# Design review: a minibinder for a Listeria LytR family regulator

The surface that the binder covered on its target, a LytR family transcriptional regulator from Listeria, consisted mostly of strands and loops, with hydrophobic and aromatic side chains lying among glutamates and lysines. The starting design, a 90-residue minibinder, laid its second helix across the hydrophobic portion, while its first and third helices met charged residues.

Target sequence, possibly one domain of the protein: MKFHVKQNNNLAVGEVDVYCHPDNLEEVTNMVIGIEESAEKISVKKDGATYLLEPKAILYFEAVESKIFVYTEKEIYEIHWKLYELEEKFKESSFFRCSKSMILNIEWIEKIAPGFNGKFEAKLLNREKVIISRQYAKVLKQKLNMGGKRK

Starting binder sequence: DDDDEEEELDEEEKEDERKRYANYDYLPPTGVPIVALRFEIVGGYLVKRARRALGRGNFKKLARVLDYIRILIIQYNQMLAIVRRQAAAQ

Co-folded model of the target and the binder:
Amino acid sequence: MKFHVKQNNNLAVGEVDVYCHPDNLEEVTNMVIGIEESAEKISVKKDGATYLLEPKAILYFEAVESKIFVYTEKEIYEIHWKLYELEEKFKESSFFRCSKSMILNIEWIEKIAPGFNGKFEAKLLNREKVIISRQYAKVLKQKLNMGGKRK
Amino acid sequence: DDDDEEEELDEEEKEDERKRYANYDYLPPTGVPIVALRFEIVGGYLVKRARRALGRGNFKKLARVLDYIRILIIQYNQMLAIVRRQAAAQ
């Protein structure tokens, strides 16, 4: 798929018009939805204060004893959602459920290697390693192929 | 009554959590590793959960929460060893 960017001075600041061949409409629409969702901020809490995070800043969500922690490079927040609600909200994005207790952002994965017992190890850009359970590895394969158009 | 639906990791999942931080091998950008923040923030929460479970007599949950705290302590000690090794190499 080939992209060209052209100015249109008739648009308001912050507006973008997207035109494509009808055969590509579904794929382009999904790309635009994904971009808009990644720009949408998410409300999290720390020390009684509310913060608005861009999803791209989030490495992963972790469920610990019915509370969801939100991890960024430098901070840990909490969010009053359930893990399945977050999974649904972010299903068309770079986030995927990688285990019973964790939703991981593919954008923060440096590499993936085979792990023990049919699992995978994801090395994150912050040098952490995360286990991707066998049950959830199919979802990872689907997410990795989103940009490739093949599968 | 939403507490016990999807409650605890099995033994394989617990081992996976232990391994998650076994290979944490760089200094954090701000001098406070995410492992130290996890120990402080998540560990503090788990202590409160352990006290609640003890007070309610829920010993299955108490044992699960204490095991997670133990994992956090192991991860914290591994982070300290990495920091010491990197400091000695400077």
């Amino acid at each position: 798929m080939k992209f060209h960017v052209k100015q249109n001075n008739n648009l308001a600041v912050g507006e973008v018009d997207v035109y494509c061949h009808p055969d590509n409409l579904e794929e382009v629409t999904n790309m635009v939805i994904g971009i808009e969702e990644s720009a949408e901020k998410i409300s999290v809490k720390k020390d009684g204060a509310t913060y608005l995070l861009e999803p791209k800043a989030i490495l992963y969500f972790e469920a610990v004893e019915s509370k969801i922690f939100v991890y960024t490079e430098k901070e840990i927040y909490e969010i009053h959602w359930k893990l399945y609600e977050l999974e649904e909200k972010f299903k068309e994005s770079s986030f995927f459920r990688c285990s019973k207790s964790m939703i991981l952002n593919i954008e923060w994965i440096e590499k993936i290697a085979p792990g023990f017992n049919g699992k995978f190890e994801a090395k994150l850009l912050n040098r952490e390693k995360v286990i991707i359970s066998r049950q959830y590895a199919k979802v990872l394969k689907q997410k990795l192929n989103m940009g490739g158009k093949r599968k | 009554d939403d507490d016990d639906e999807e409650e605890e990791l099995d033994e394989e999942e617990k081992e996976d959590e232990r391994k998650r931080y076994a290979n944490y091998d760089y200094l954090p950008p701000t001098g406070v590793p995410i492992v130290a923040l996890r120990f402080e923030i998540v560990g503090g929460y788990l202590v409160k959960r352990a006290r609640r479970a003890l007070g309610r007599g829920n010993f299955k949950k108490l044992a699960r929460v204490l095991d997670y705290i133990r994992i956090l302590i192991i991860q914290y000690n591994q982070m300290l060893a990495i920091v010491r090794r990197q400091a000695a190499a400077q």

All structures and binding outcomes here were computational predictions, and none was measured. Each trial made one substitution in the baseline, the best design up to that point, and the substitution was carried forward only if it improved on that design.

## The first helix and the N-terminal loop

Trial 1 put aspartate in place of the binder's Glu17, and predicted affinity stayed about the same. Glu17 had sat near the like charge of target Glu62, whereas the shorter aspartate made no steady contact. Any repulsion it relieved was probably minor.

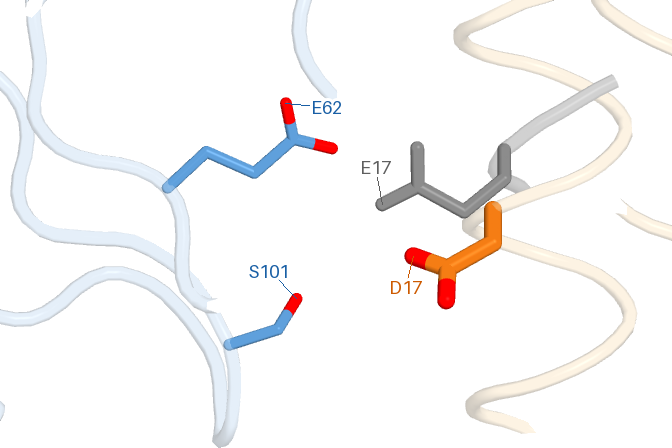
Aspartate in place of binder Glu17, with the old side chain gray, the new one orange and target Glu62 and Ser101 blue. Throughout, dashed lines are the polar contacts of just the one model drawn; the discussion ignores those that don't recur across predictions.

In trial 2, tyrosine in place of binder Glu7 made the modelled interaction much stronger. The glutamate, in the N-terminal loop, had lacked a steady partner. Tyrosine rested against target Ala63 and Leu83 and hydrogen-bonded to the Leu83 backbone, while its own backbone bonded to that of target Glu65. A ring that covers nonpolar surface, tipped with a hydroxyl that can reach a backbone group, plausibly anchored the loop.

Contacts also shifted elsewhere. Binder Asn23 gained a backbone hydrogen bond to target Lys129, and binder Leu37 reached target Glu75. Binder Tyr45 moved its hydrogen bond from the backbone of target Glu65 to that of Ser66, and binder Tyr68 lost its bond to target Glu62. This variant became the baseline.

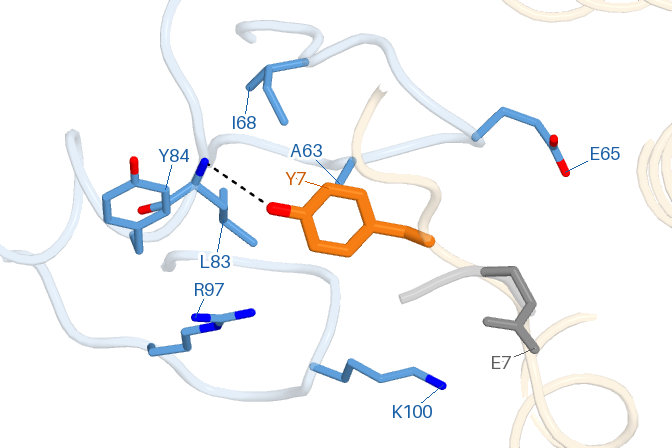
Tyrosine in place of binder Glu7, among target residues including Ala63, Glu65, Ile68 and Leu83.

Lysine in place of the neighbouring binder Glu6 left predicted affinity essentially unchanged in trial 3. The glutamate had only grazed target Glu65, and lysine only brushed target Tyr84 and Lys100. Neither seemed engaged enough for its charge to matter.

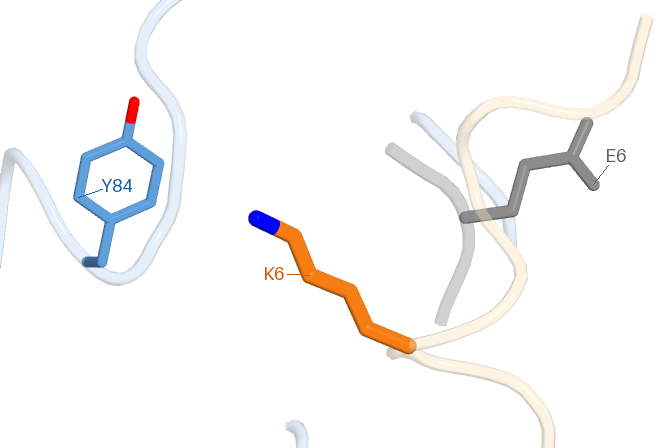
Lysine in place of binder Glu6, with target Tyr84 and the old binder overlaid on the new pose.

Trial 4, glutamine in place of binder Glu5, made no appreciable difference to the modelled interaction. Faint contacts with target Glu65 and Ser66 persisted, while those with Lys82 and Tyr84 disappeared, suggesting a peripheral position. Elsewhere, binder Arg38 came against target Ile76 without evident benefit.

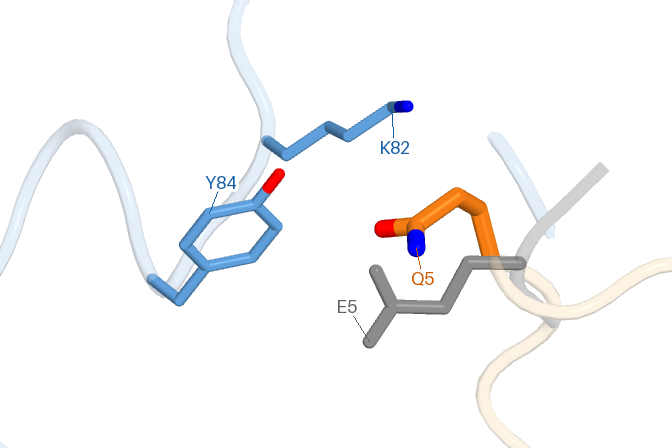
Glutamine in place of binder Glu5, with target Lys82 and Tyr84.

## The second and third helices

With leucine in place of binder Gly31 in trial 5, predicted affinity rose. The glycine, in the second helix, had made no steady contact, but leucine lay against target Glu128. Binder Arg20 also gained a salt bridge to that glutamate, and binder Tyr45 a hydrogen bond to the backbone of target Val64, although binder Tyr26 lost contact with target Arg127.

Leucine may have covered the nonpolar stem of the glutamate, and it also favors a helix more than glycine does. The trial could not separate these explanations. Leu31 joined Tyr7 in the baseline.

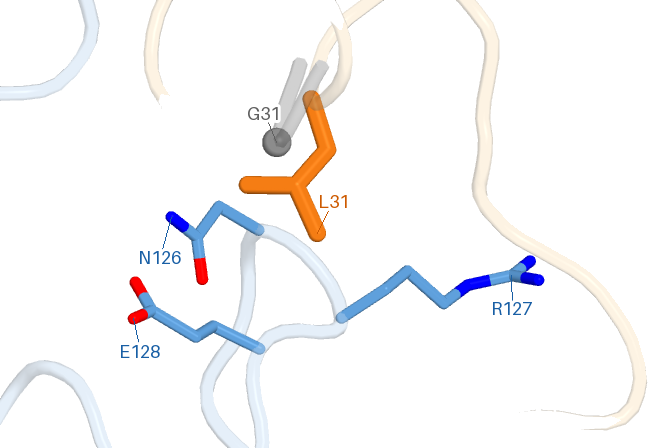
Leucine in place of binder Gly31, with target Asn126, Arg127 and Glu128.

Trial 6 tested lysine in place of binder Arg49, and the modelled interaction held level. From the second helix, lysine still leaned on target Glu65 and hydrogen-bonded to Ser66. It lacked the arginine's salt bridge to Glu65, which apparently contributed little.

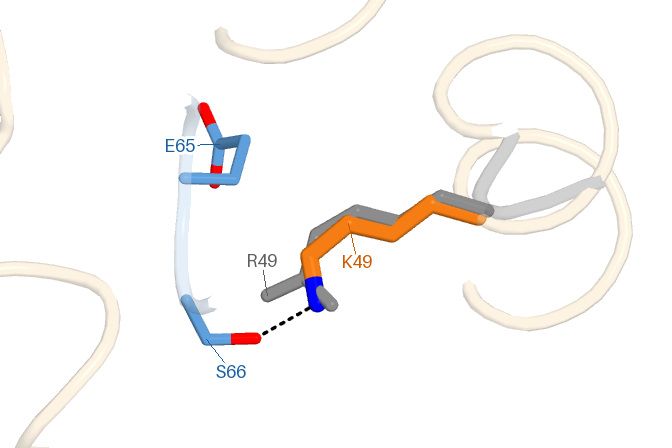
Lysine in place of binder Arg49, with target Glu65 and Ser66.

Leucine in place of the same Arg49, in trial 7, gave about the baseline's predicted affinity. It kept the contact with target Glu65 but gave up both the salt bridge and the hydrogen bond to target Ser66. Such polar links may gain little when water can satisfy the same groups.

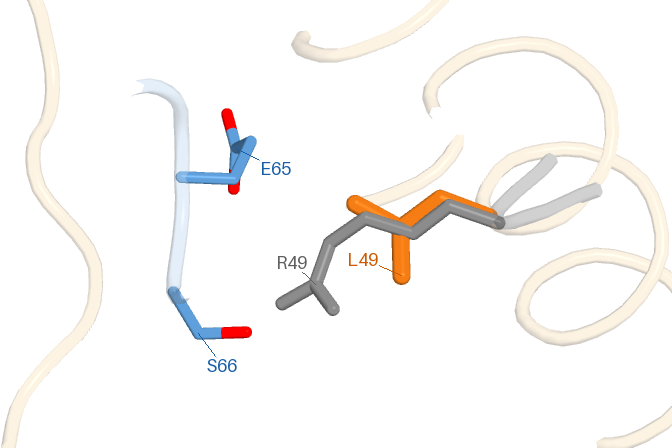
Leucine in place of binder Arg49, with target Glu65 and Ser66.

In trial 8, leucine in place of binder Val65 left the modelled interaction about as strong as before. Either side chain reached target Glu65 from the third helix. Binder Asp16 gained contact with target Ile131, while binder Tyr45 lost its bond to the target Val64 backbone and binder Arg49 no longer rested against target Glu65. These shifts may have offset one another.

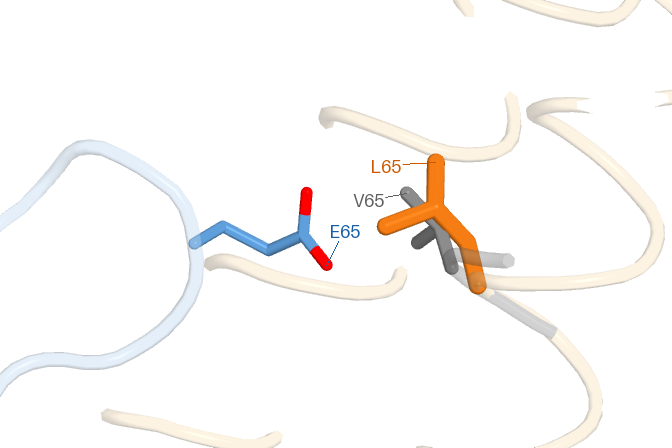
Leucine in place of binder Val65, with target Glu65.

## Charged and polar partners around the interface

Trial 9 introduced aspartate in place of binder Glu12, with no clear change in predicted affinity. The first-helix glutamate had lain along target Lys119 and formed salt bridges with it and Arg134. Aspartate retained only the bridge to Lys119, so the longer reach appeared dispensable.

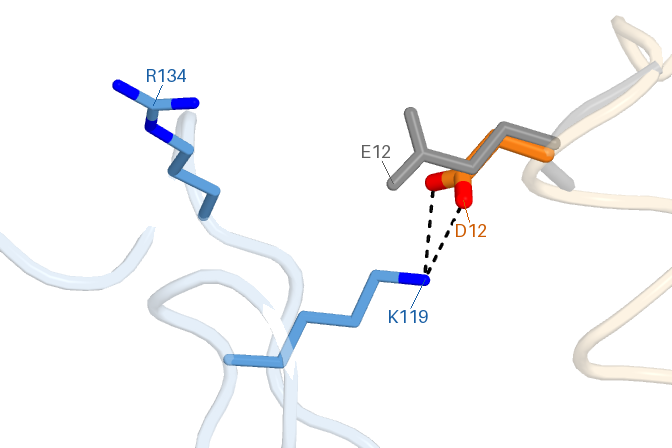
Aspartate in place of binder Glu12, with target Lys119 and Arg134.

Lysine in place of binder Leu37 neither strengthened nor weakened the modelled interaction appreciably in trial 10. The second-helix leucine had nestled against target Glu75 and Ile76. Lysine instead formed a salt bridge with Glu75 and a hydrogen bond to the target Lys74 backbone, seemingly an even trade of nonpolar for polar contact.

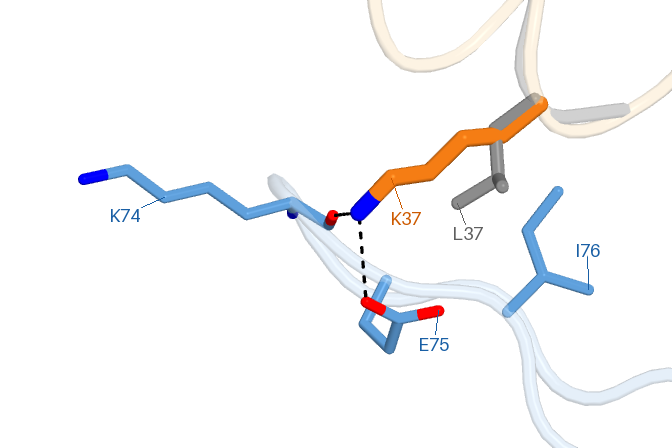
Lysine in place of binder Leu37, with target Lys74, Glu75 and Ile76.

When trial 11 put lysine in place of binder Tyr68, predicted affinity held steady. This third-helix tyrosine had no steady partner in the baseline, and lysine reached target Glu65 to form a salt bridge. The cost of shedding water from the charges, or the accompanying loss of binder Tyr45's bond to the target Val64 backbone, may have cancelled any gain.

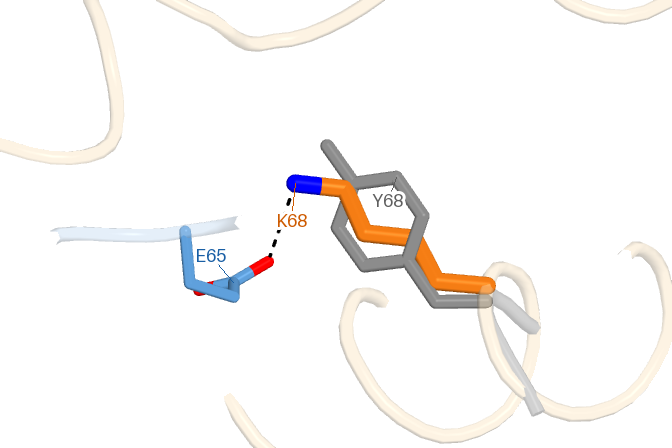
Lysine in place of binder Tyr68, with target Glu65.

Trial 12, lysine in place of binder Asn23, produced a modelled interaction comparable to the baseline's. This loop position lost its backbone hydrogen bond to target Lys129 and merely skimmed that residue and Phe116. Binder Arg20 also lost a hydrogen bond to target Tyr60, while binder Asp16 gained contact with target Ile131. The contacts did not explain why the losses were tolerated.

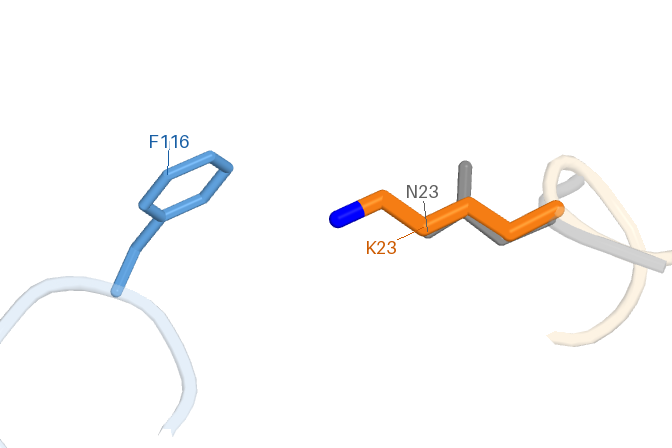
Lysine in place of binder Asn23, with target Phe116.

Arginine in place of binder Glu12 scarcely moved predicted affinity in trial 13. The salt bridges to target Lys119 and Arg134 vanished, leaving a glancing contact with Lys119, and binder Tyr24 drew away from target Glu128. Since both shortening the acid and reversing its charge were tolerated, these bridges probably added little net stability.

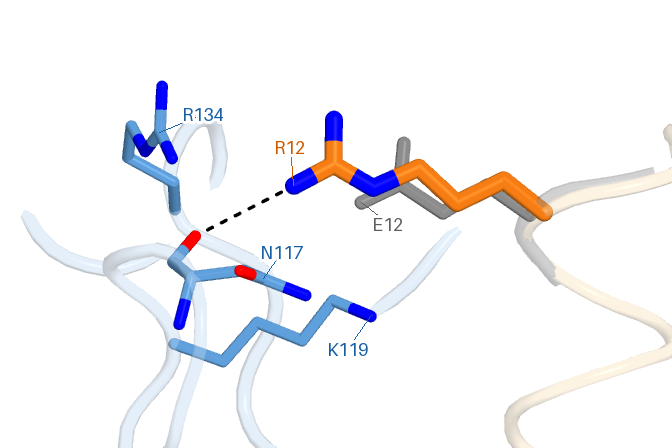
Arginine in place of binder Glu12, with target Asn117, Lys119 and Arg134.

In trial 14, tryptophan in place of binder Glu13 kept the modelled interaction at a similar strength. This first-helix position exchanged a salt bridge to target Lys100 for close contact and a hydrogen bond with Ser101. Binder Asp10 took over the bridge, and binder Tyr68 bonded to the target Ala63 backbone. However, binder Glu8, Arg38 and Tyr45 lost hydrogen bonds to target Lys100, Tyr71 and Val64, respectively. The bulky ring seemed to rearrange the interface without improving it.

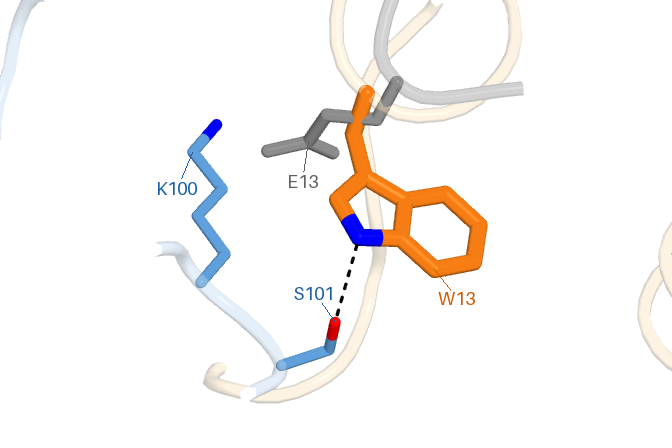
Tryptophan in place of binder Glu13, with target Lys100 and Ser101.

## The binder's N-terminus and the target's Glu65 loop

Trial 15 set isoleucine in place of binder Asp4, and predicted affinity remained much as it was. The aspartate had lightly touched target Glu65, Ser66 and Lys82. Isoleucine found no steady partner, so its hydrophobic surface presumably went unused.

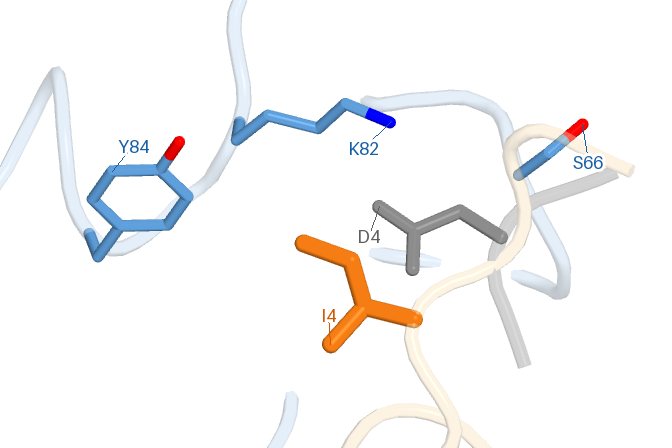
Isoleucine in place of binder Asp4, with target Ser66, Lys82 and Tyr84.

With phenylalanine in place of binder Tyr45 in trial 16, the modelled interaction was effectively unchanged. Hydrogen bonds to target Val64 and Ser66 went with the hydroxyl, but the ring still sat against target Val64, Glu65, Lys67 and Phe69. Whatever this second-helix position contributed probably came from the ring.

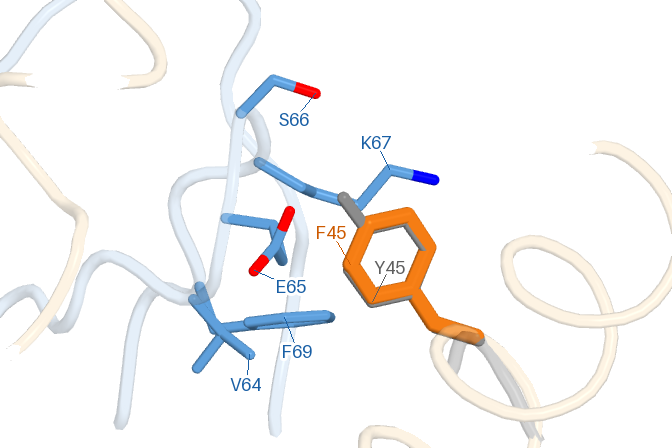
Phenylalanine in place of binder Tyr45, with target Val64, Glu65, Ser66, Lys67 and Phe69.

Leucine in place of binder Asp2 had no evident effect on predicted affinity in trial 17. Neither residue made steady contact, consistent with this end of the loop lying outside the interface.

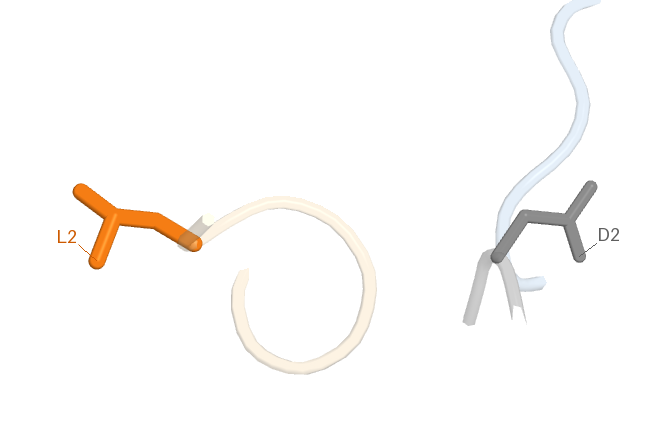
Leucine in place of binder Asp2, with the old binder overlaid on the new pose and no target residue near enough to draw.

Trial 18 put asparagine in place of binder Tyr68, and the modelled interaction stayed level. Asparagine hydrogen-bonded to target Glu65, where tyrosine had made no steady contact. As with lysine here, another polar link to that glutamate seemed to offer little.

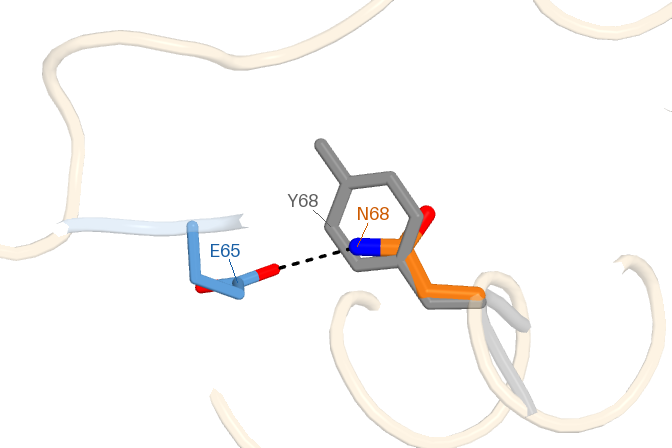
Asparagine in place of binder Tyr68, with target Glu65.

## The interface as a whole

The best design was that of trial 5, with tyrosine in place of Glu7 and leucine in place of Gly31. Its predicted affinity was far above the starting design's, and its interface was modelled with confidence.

Final binder sequence: DDDDEEYELDEEEKEDERKRYANYDYLPPTLVPIVALRFEIVGGYLVKRARRALGRGNFKKLARVLDYIRILIIQYNQMLAIVRRQAAAQ

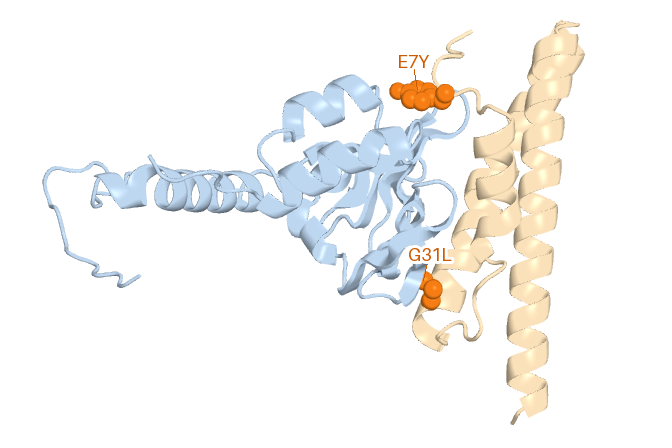
The whole final complex, with the target pale blue, the binder pale orange and the side chains that differ from the start as orange spheres.

The predictions favored giving unengaged binder positions side chains that could lie against the target. Chief among these was tyrosine at position 7, offering a ring to target Ala63, Ile68 and Leu83 and a hydrogen bond to the Leu83 backbone. Next came leucine at position 31, beside target Glu128. No other substitution was tried at either position.

The favored design also kept binder Ile34, Leu37, Ile41, Val42, Tyr45 and Leu46 over the patch formed by target Val64, Phe69 and Ile76, with binder Arg20 and Arg38 paired to target Glu62. Position 45 accepted either tyrosine or phenylalanine, and position 37 tolerated lysine. The others were never varied, so their importance was inferred from contacts alone.

No substitution clearly lowered predicted affinity, so the main thing to avoid was a return to glutamate at binder position 7 or glycine at 31. The predictions gave little reward for hydrophobic residues at binder positions 2 and 4, altered charges on the first helix, or extra polar links to target Glu65.